# Shaping a nanobody against methylated-DNA--protein-cysteine methyltransferase

The target is methylated-DNA--protein-cysteine methyltransferase from an unclassified Bacteriovorax: MQLTFKSEFGMIKISGCERYIRSVEIVKEDNNIDEKNLPEHFFKAQTQLREFFSGARKEFDLPLKPEGTEFQLAVWNEMLKIPYGETVSYGEIGQRIQRPKAYQAIGSACGKNPIPFIIPCHRVVAANGIGGFSLGLQSKKNLLNLESCSN

The starting nanobody, numbered sequentially rather than by an antibody scheme: QVQLAESGGGLVQAGGSLRLSCAASGRTSSLLAMGWFRQAPGKERDFVAGIRWGYTSAYYADSVKGRFTITRDNYKNTLYLQMDSLKPEDTAVYYCKGFRYIPSEEIYENVWGQGTLVTVSS

A model of the two together, with the target as the first chain:
């Protein structure tokens, strides 16, 4: 099941099952996918993402089921705890999951986040700068600026 | 399962204060964050204030910054909203929201309380 819509970050594709959102990604073009009979949480996700991109929404209310390894889920779980308008370092994530030496593995897990924006990998930064972002550094800068100005 | 119960609503005059409470019970160790939302008549639920586990900083909607303070009591698993300098536009049903992770199913879900009415008269 999937729903696509245009945004200032590109064409957003929301994917999931009957009960959960599983992924959000930027795609190159609109697929002619039948949107009939989609569960309500797909339309809620579209609405909430649009509100988030405008700066009007600071909290999501969506059912999520990101799939990953136990380590990835631990990292994503800590990312979900980062407040709107704040950032943490990869090292701080490592301290919180009791893996303080796993800096590069944490960075890899952040990059493999299946639900960007909602699981806020853009709020994780390097000690010496912005760090990486799976949707590109300009998108990360735009999101951080949005959250800083709206907080 | 997590249950949320709000209390402390009521009628207050403009300029007054109220303190809302949200008691969390059940499997509260699954909570990652809690917050307050409100719904005025004929409007959608709007964010008011939030706090995340492991962080001391709170975050607020612009309309309540400087007037409302969110706090928590870790021992009682209770979230508080101190509302000062109340205005008639603060009149709403106030809802407590919890965001939880369920490890056995690897899912994230929101849970809502039933709400408590706050009426601010001029």
């Amino acid at each position: 099941m999937q729903l696509t819509f245009k945004s200032e970050f590109g064409m957003i594709k929301i994917s999931g099952c009957e009960r959960y959102i599983r992924s959000v990604e930027i795609v190159k073009e609109d697929n002619n996918i039948d949107e009939k009979n989609l569960p309500e949480h797909f339309f809620k996700a579209q609405t909430q993402l649009r509100e988030f991109f405008s700066g009007a929404r600071k909290e999501f209310d969506l059912p999520l089921k990101p799939e990953g390894t136990e380590f990835q889920l631990a990292v994503w779980n800590e990312m979900l705890k980062i407040p709107y308008g704040e950032t943490v370092s990869y090292g701080e994530i490592g301290q919180r999951i009791q893996r303080p030496k796993a800096y590069q593995a944490i960075g890899s897990a952040c990059g493999k986040n299946p639900i960007p924006f909602i699981i806020p990998c853009h709020r994780v930064v390097a000690a010496n700068g912005i760090g990486g972002f799976s949707l590109g550094l300009q998108s990360k800068k735009n999101l951080l600026n949005l959250e800083s100005c709206s907080n | 399962q997590v249950q949320l119960a709000e209390s402390g609503g009521g009628l207050v005059q403009a300029g007054g204060s109220l303190r809302l409470s949200c008691a969390a019970s059940g499997r509260t160790s699954s909570l990652l964050a809690m917050g307050w939302f409100r719904q005025a008549p004929g409007k959608e639920r709007d964010f008011v204030a939030g706090i995340r586990w492991g962080y001391t900083s709170a975050y607020y909607a612009d309309s309540v910054k400087g007037r409302f303070t969110i706090t928590r009591d870790n021992y009682k698993n209770t979230l508080y909203l101190q509302m000062d300098s109340l205005k008639p536009e603060d009149t709403a049903v106030y809802y407590c929201k919890g965001f939880r992770y369920i490890p056995s199913e690897e899912i994230y879900e929101n849970v809502w309380g039933q709400g408590t009415l706050v009426t601010v008269s001029s």

All structures and binding effects here are computed, so however reasonable they look, they are predictions and not measurements.

## The CDR2 and CDR3 contacts

What happens when the binder changes R to I at position 52 and Y to W at position 108? The pair is predicted to be severely damaging. In the starting design, R52 in CDR2 forms a salt bridge with target E59, hydrogen bonds to the target's L80 backbone and lies against its K81 and P83. Y108 in CDR3 meets target L64, P66 and L80. Isoleucine cannot replace arginine's polar bonds, but the mutant cannot be placed reliably on the target, so that explanation is an inference.

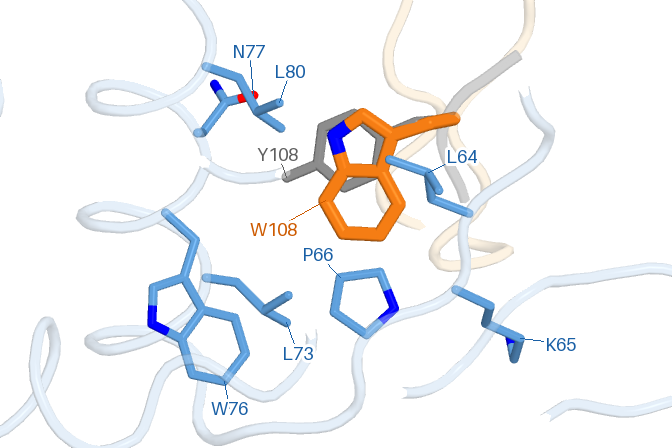
Y to W at position 108, overlaid on the earlier pose near target L64, P66 and L80, with the old side chain gray, the new one orange and target residues blue. Here and below, any dashes link polar atoms that lie close in one sampled model; the text goes by what most predictions agree on, which may be fewer bonds.

Does trimming one carbon, I to V at binder position 107, matter? It brings a large predicted gain, and this mutant becomes the incumbent, the design to build on. Valine rests against target Y20 and K65 just as isoleucine does. Nearby, binder E109 now leans on target Y20, and binder N110 adds a hydrogen bond to the target's L62 backbone. The smaller side chain may let CDR3 settle more closely.

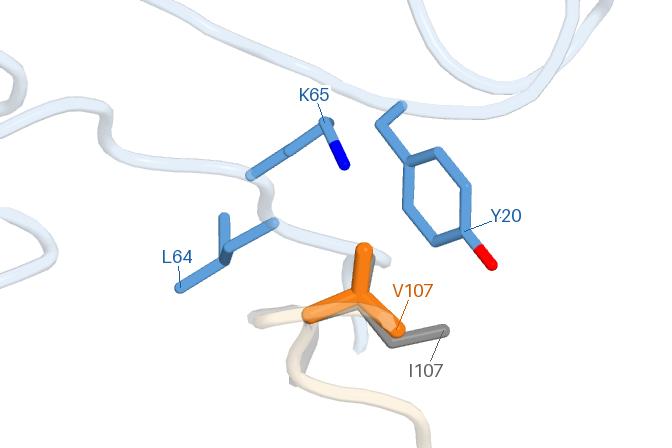
I to V at position 107, beside target Y20, L64 and K65.

How does the binder fare with Y to E at position 59 and N to T at position 110? The predicted loss is large. Binder Y59 hydrogen bonds to target E59 and covers target K58, P83 and Y84. Glutamate holds on to Y84 but brings a negative charge close to the target's E59. Threonine keeps the bond to target D61 while losing the one to L62, and the salt bridge from binder D62 to target K58 also disappears. Repulsion is a likely contributor, though the changes are not separated.

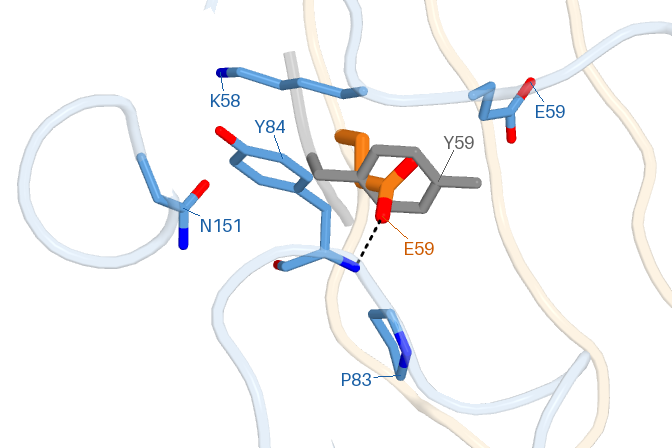
Y to E at binder position 59, among target K58, E59, P83 and Y84.

What about W to I at position 53 together with Y to W at position 108? This is predicted to be advantageous, and both changes join the incumbent. Binder position 53 only grazes target K81 with either residue. W108 keeps tyrosine's hydrogen bonds to the target's L64 backbone and N77, while its larger ring reaches target L73 and no longer rests on L64. That reach may help, although neither change can be credited alone. Since tryptophan fits here, losing R52 probably explains the first mutant's result.

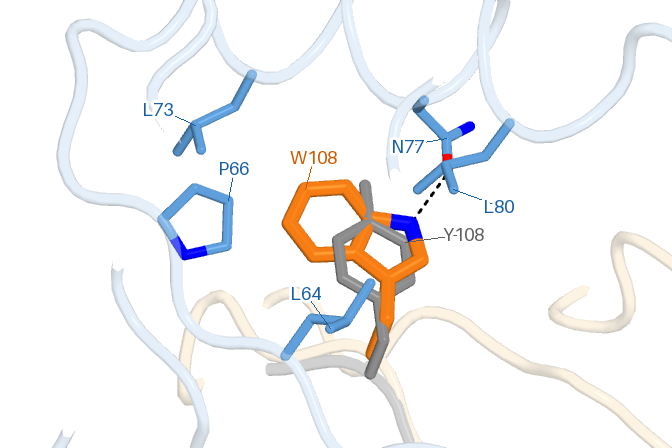
Y to W at position 108, with target L64, P66, L73, N77 and L80.

Can CDR3 take E to F at position 109 and N to I at position 110? A heavy loss is predicted. In the incumbent, E109 forms a salt bridge with target R19 and a hydrogen bond with target Y20, while N110 hydrogen bonds to target D61. The mutant yields no trustworthy binding geometry. Its two nonpolar side chains could supply none of those bonds, which suggests that this stretch favors some polar chemistry.

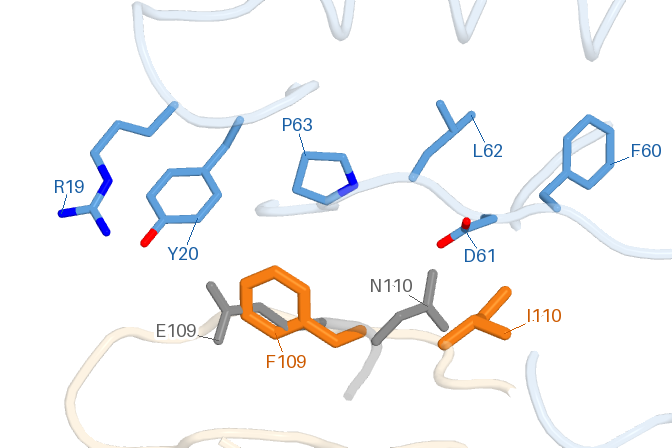
E to F at position 109 and N to I at position 110, near target R19, Y20 and D61.

What follows from Y to M at position 101 and W to F at position 108? The pair is predicted to be tolerated, with no clear difference, so the incumbent stays. Binder position 101 skims target L73 and N77 either way. F108 retains the backbone bond to target L64 and covers much of the same patch, but gives up target L73 and the hydrogen bond to N77. Binder E109 also loses its salt bridge to target R19, so neither polar link appears essential.

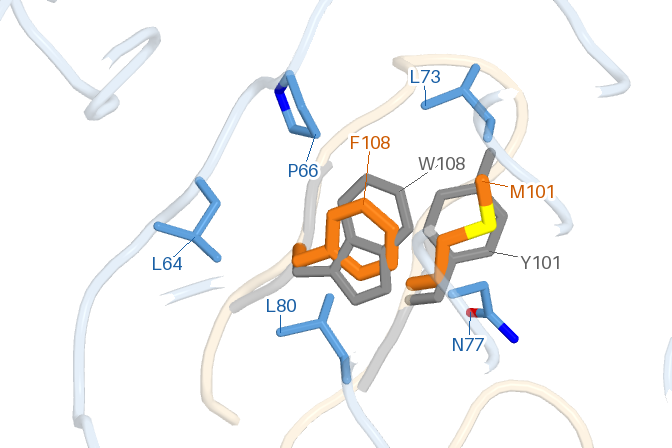
W to F at position 108 and Y to M at position 101, with target P66, L73, N77 and L80.

## The CDR2 tip and the CDR3 rim

Does I to L at binder position 53 make a difference? The predicted effect is neutral, and isoleucine is kept. Both residues only brush target K81, so rearranging the side chain's branch probably has little to act on.

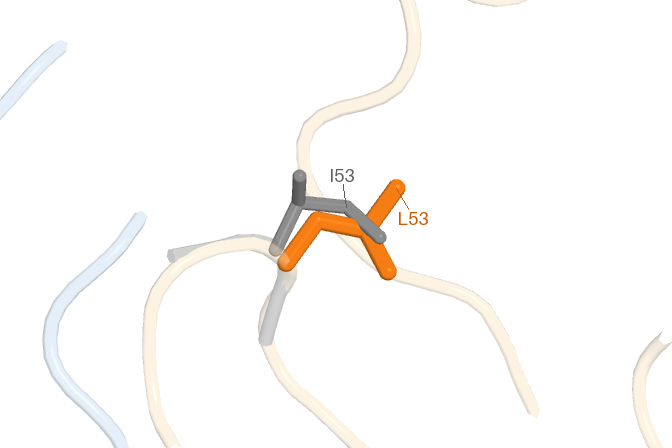
I to L at position 53, with no target residue near enough to be drawn.

What does Y to N at binder position 55 do? It is predicted to be strongly damaging. The tyrosine spreads across target K81, I82, P83, V88 and R96. Asparagine keeps only P83 from that set and adds a hydrogen bond to target E86, while binder L32 and F47 lose contact with target N77 and E59, respectively. The new bond apparently cannot repay the loss of a broad ring surface.

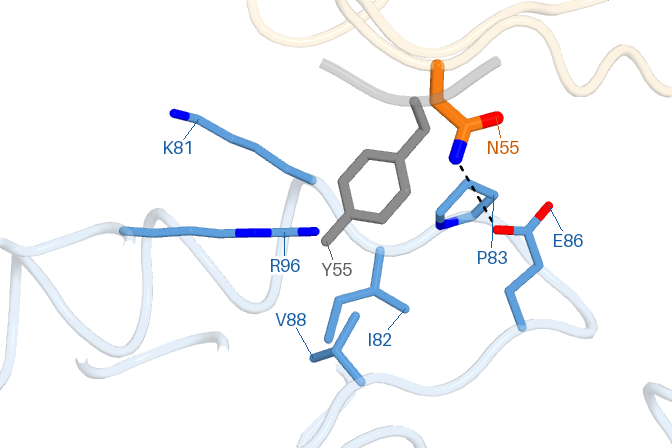
Y to N at position 55, among target K81, I82, P83, E86, V88 and R96.

How do two lysines fare, G to K at position 54 and E to K at position 106? Together they give a predicted loss. Binder G54 lies at the edge of target R96, whereas K54 finds no lasting partner. K106 rests on target L73 as the glutamate does, but neighboring binder E105 loses its backbone hydrogen bond to target K65. Added positive charge near these basic residues, or the loss of glycine's flexibility, could be responsible.

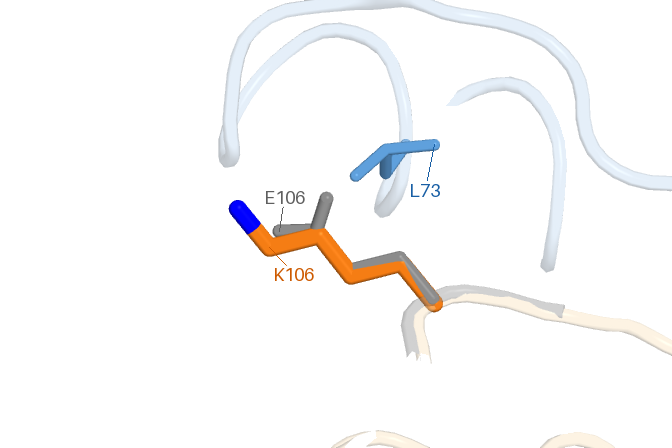
E to K at position 106, next to target L73.

And what of Y to R at binder position 55? The result is a large predicted loss. Arginine makes salt bridges with target E86 and E92, but it approaches the positive target R96 and preserves only P83 from the tyrosine's packing. Both replacements at this position gain polar bonds and give up coverage, suggesting that the fit of the ring matters more.

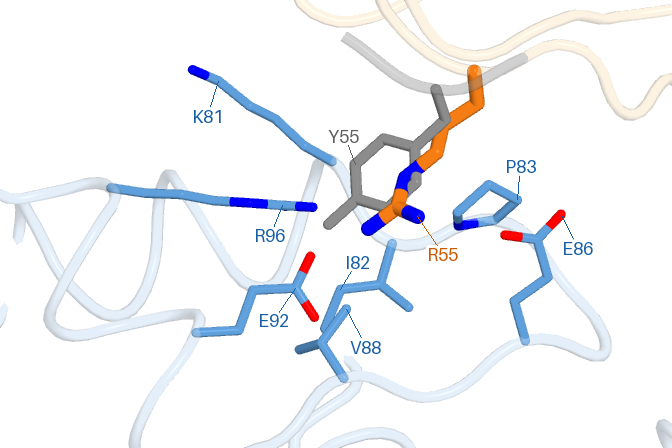
Y to R at position 55, with target P83, E86, E92 and R96.

What if G to K at position 54 is paired with F to L at position 99? This combination is predicted to be damaging. Binder K54 again has no stable contact, and L99 does not maintain the phenylalanine's contact with target L80. Both mutants carrying K54 fall behind, which casts suspicion on that lysine, although neither tests it alone.

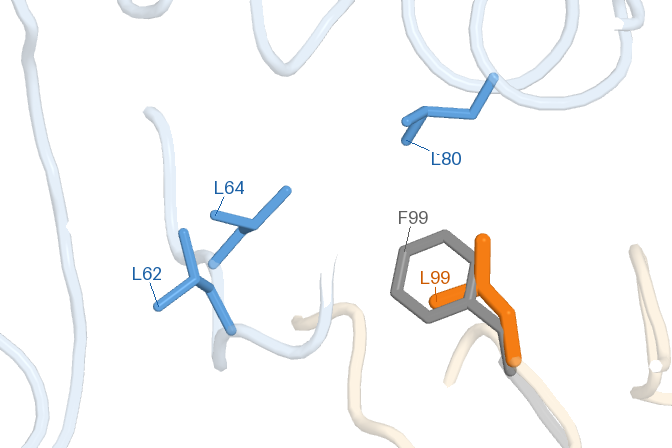
F to L at position 99, near target L62, L64 and L80.

How does Y to S at binder position 101 turn out? A loss is predicted. Tyrosine only skims target L73 and N77, and serine only N77, so the direct contacts explain little. Elsewhere, binder L32 parts from target N77, and binder E109 loses its bonds to target R19 and Y20. Since a mutant with methionine here is tolerated, a sizeable side chain may help support the loops.

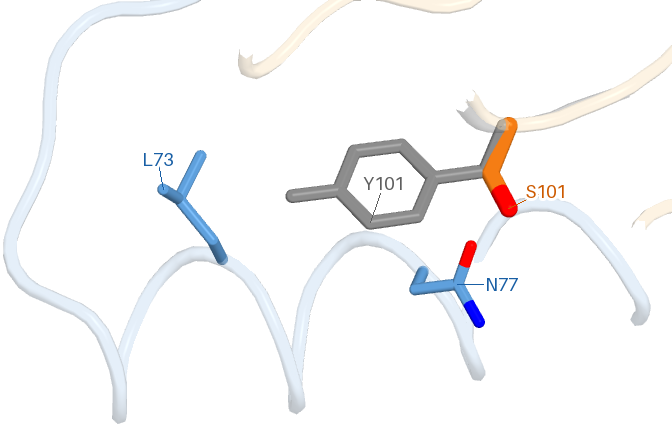
Y to S at position 101, beside target L73 and N77.

## The base of CDR3

What comes of E to Y at position 109 with N to V at position 110? The mutant is predicted to be highly damaging to binding. Binder Y109 finds no consistent partner in place of the glutamate's bonds to target R19 and Y20. V110 still touches target D61 but has no side-chain group to hydrogen bond with it. The removal of polar links is a plausible cause, with each position's share unknown.

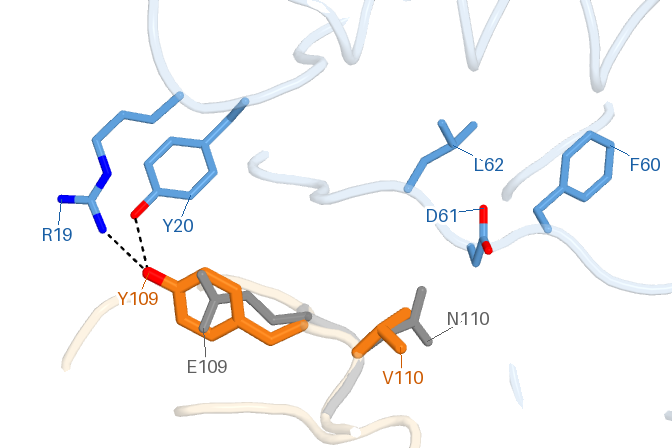
E to Y at position 109 and N to V at position 110, near target R19, Y20 and D61.

Where do F to L at position 99 and E to D at position 109 lead? They produce a predicted gain, and both enter the incumbent. The direct contacts do not explain it: binder L99 hardly reaches target L80, and D109 gives up target R19 and Y20 for a faint touch on P63. However, binder E105 now hydrogen bonds to target Y20, binder N110 to the target's L62 backbone, and binder K65 to the target's S150 backbone. Shorter side chains may allow a better overall seating. The result also points toward positions 54 and 110 in the earlier losing pairs involving 99 and 109.

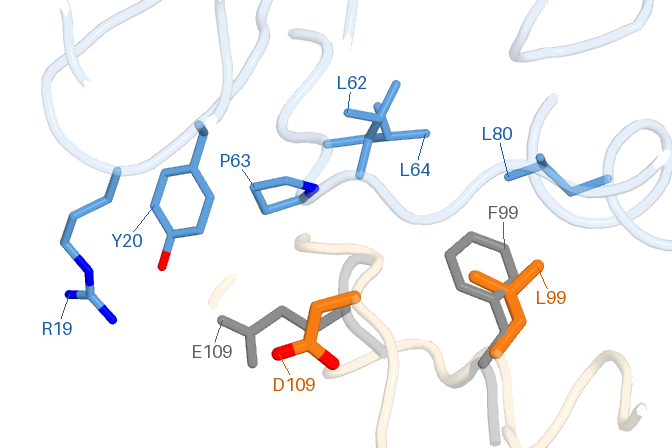
E to D at position 109 and F to L at position 99, with target R19, Y20, P63 and L80.

What is the effect of N to H at binder position 110? The change is predicted to be damaging. Asparagine hydrogen bonds to target D61 and the L62 backbone. Histidine bonds to the backbones of target F60 and L62 and still touches D61, but no longer bonds to it. The D61 bond may matter, though the earlier threonine mutant keeps it and still loses, alongside a second change. Only asparagine is seen to bond to both D61 and L62.

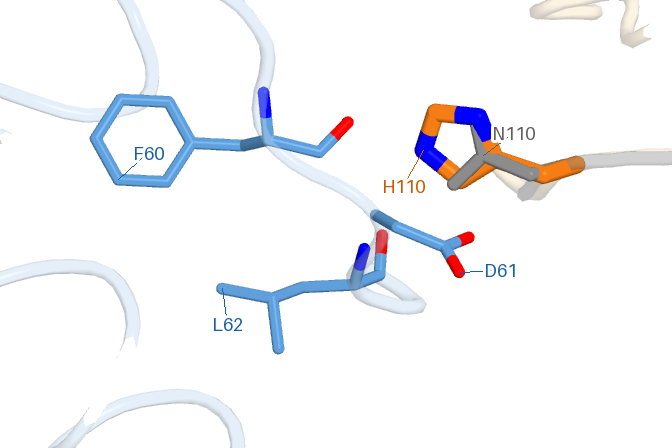
N to H at position 110, beside target F60, D61 and L62.

## Around target E59

What happens with R to D at position 52 and E to D at position 106? The predicted loss is severe, and no dependable pose emerges. In the incumbent, R52 pairs with target E59 and E106 rests on target L73. Shortening residue 106 preserves its charge, whereas aspartate at 52 would turn an attraction to E59 into a repulsion, making it the likelier cause.

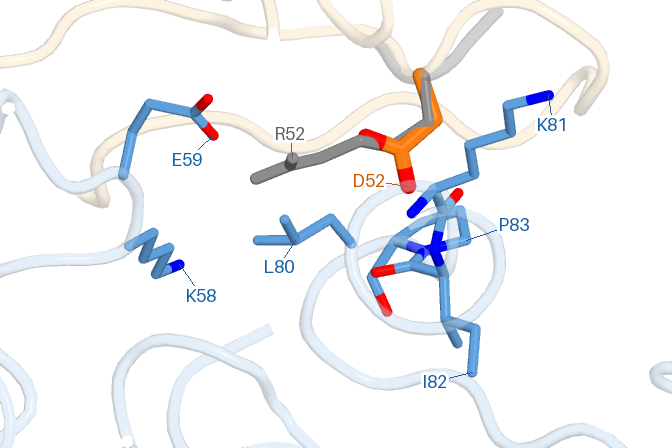
R to D at position 52, overlaid on the earlier pose near target E59, L80, K81 and P83.

How does the binder respond to R to W at position 52 and Y to D at position 59? These changes are predicted to be very damaging. Both original residues bond to target E59 and lie against target P83. The mutant's placement is too uncertain to read contacts from, but removing a positive charge and adding a negative one probably suits this acidic spot poorly.

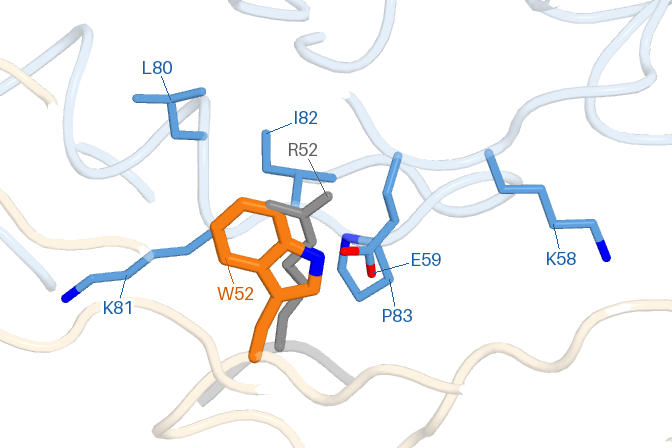
R to W at position 52, with target K58, E59, L80 and P83.

What about R to W at position 52 alongside N to Y at position 110? Here too the predicted loss is large, with no well-defined complex. Tryptophan cannot reproduce the salt bridge from binder R52 to target E59, and tyrosine may be too bulky to copy the bonds from binder N110 to target D61 and L62. Every mutant lacking R52 fares this way, though each carries another change.

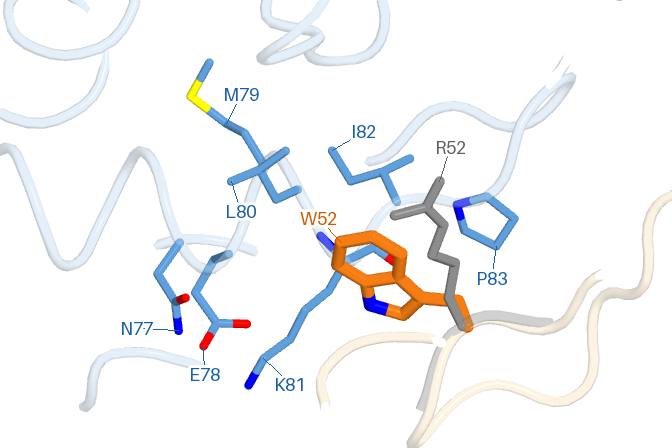
R to W at position 52, overlaid on the earlier pose near target N77, L80, K81 and P83.

## The interface as a whole

The best design overall is: QVQLAESGGGLVQAGGSLRLSCAASGRTSSLLAMGWFRQAPGKERDFVAGIRIGYTSAYYADSVKGRFTITRDNYKNTLYLQMDSLKPEDTAVYYCKGLRYIPSEEVWDNVWGQGTLVTVSS

It carries W to I at position 53, F to L at position 99, I to V at position 107, Y to W at position 108 and E to D at position 109. Its interface is modelled with confidence, and its predicted gain over the start is large.

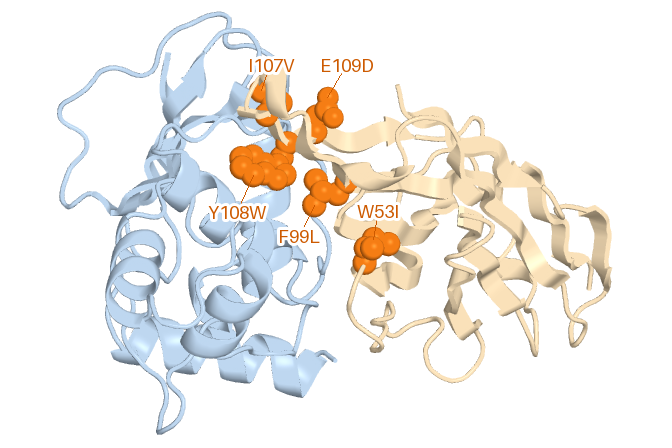
The final complex, with the target pale blue, the binder pale orange and the side chains that differ from the start as orange spheres.

The predictions favor a binder that surrounds target E59 with positive charges and hydrogen bond donors, here R52, K97 and Y59. They also favor aromatic rings on two largely nonpolar patches: binder Y55 over target I82, P83 and V88, and binder W108 over target P66, L73 and L80, where phenylalanine also appears tolerated. Along CDR3, the preferred residues are a compact valine at 107 against target Y20 and K65, an asparagine at 110 for target D61 and L62, and something larger than serine at 101. Leucine at 99 and aspartate at 109 are favored as a pair, while position 53 accepts isoleucine or leucine.

The same predictions argue against replacing binder R52 or N110, putting an acid at binder position 59 and, less certainly, putting lysine at 54. At position 55, they favor keeping the tyrosine's broad packing over trading it for a new hydrogen bond or salt bridge.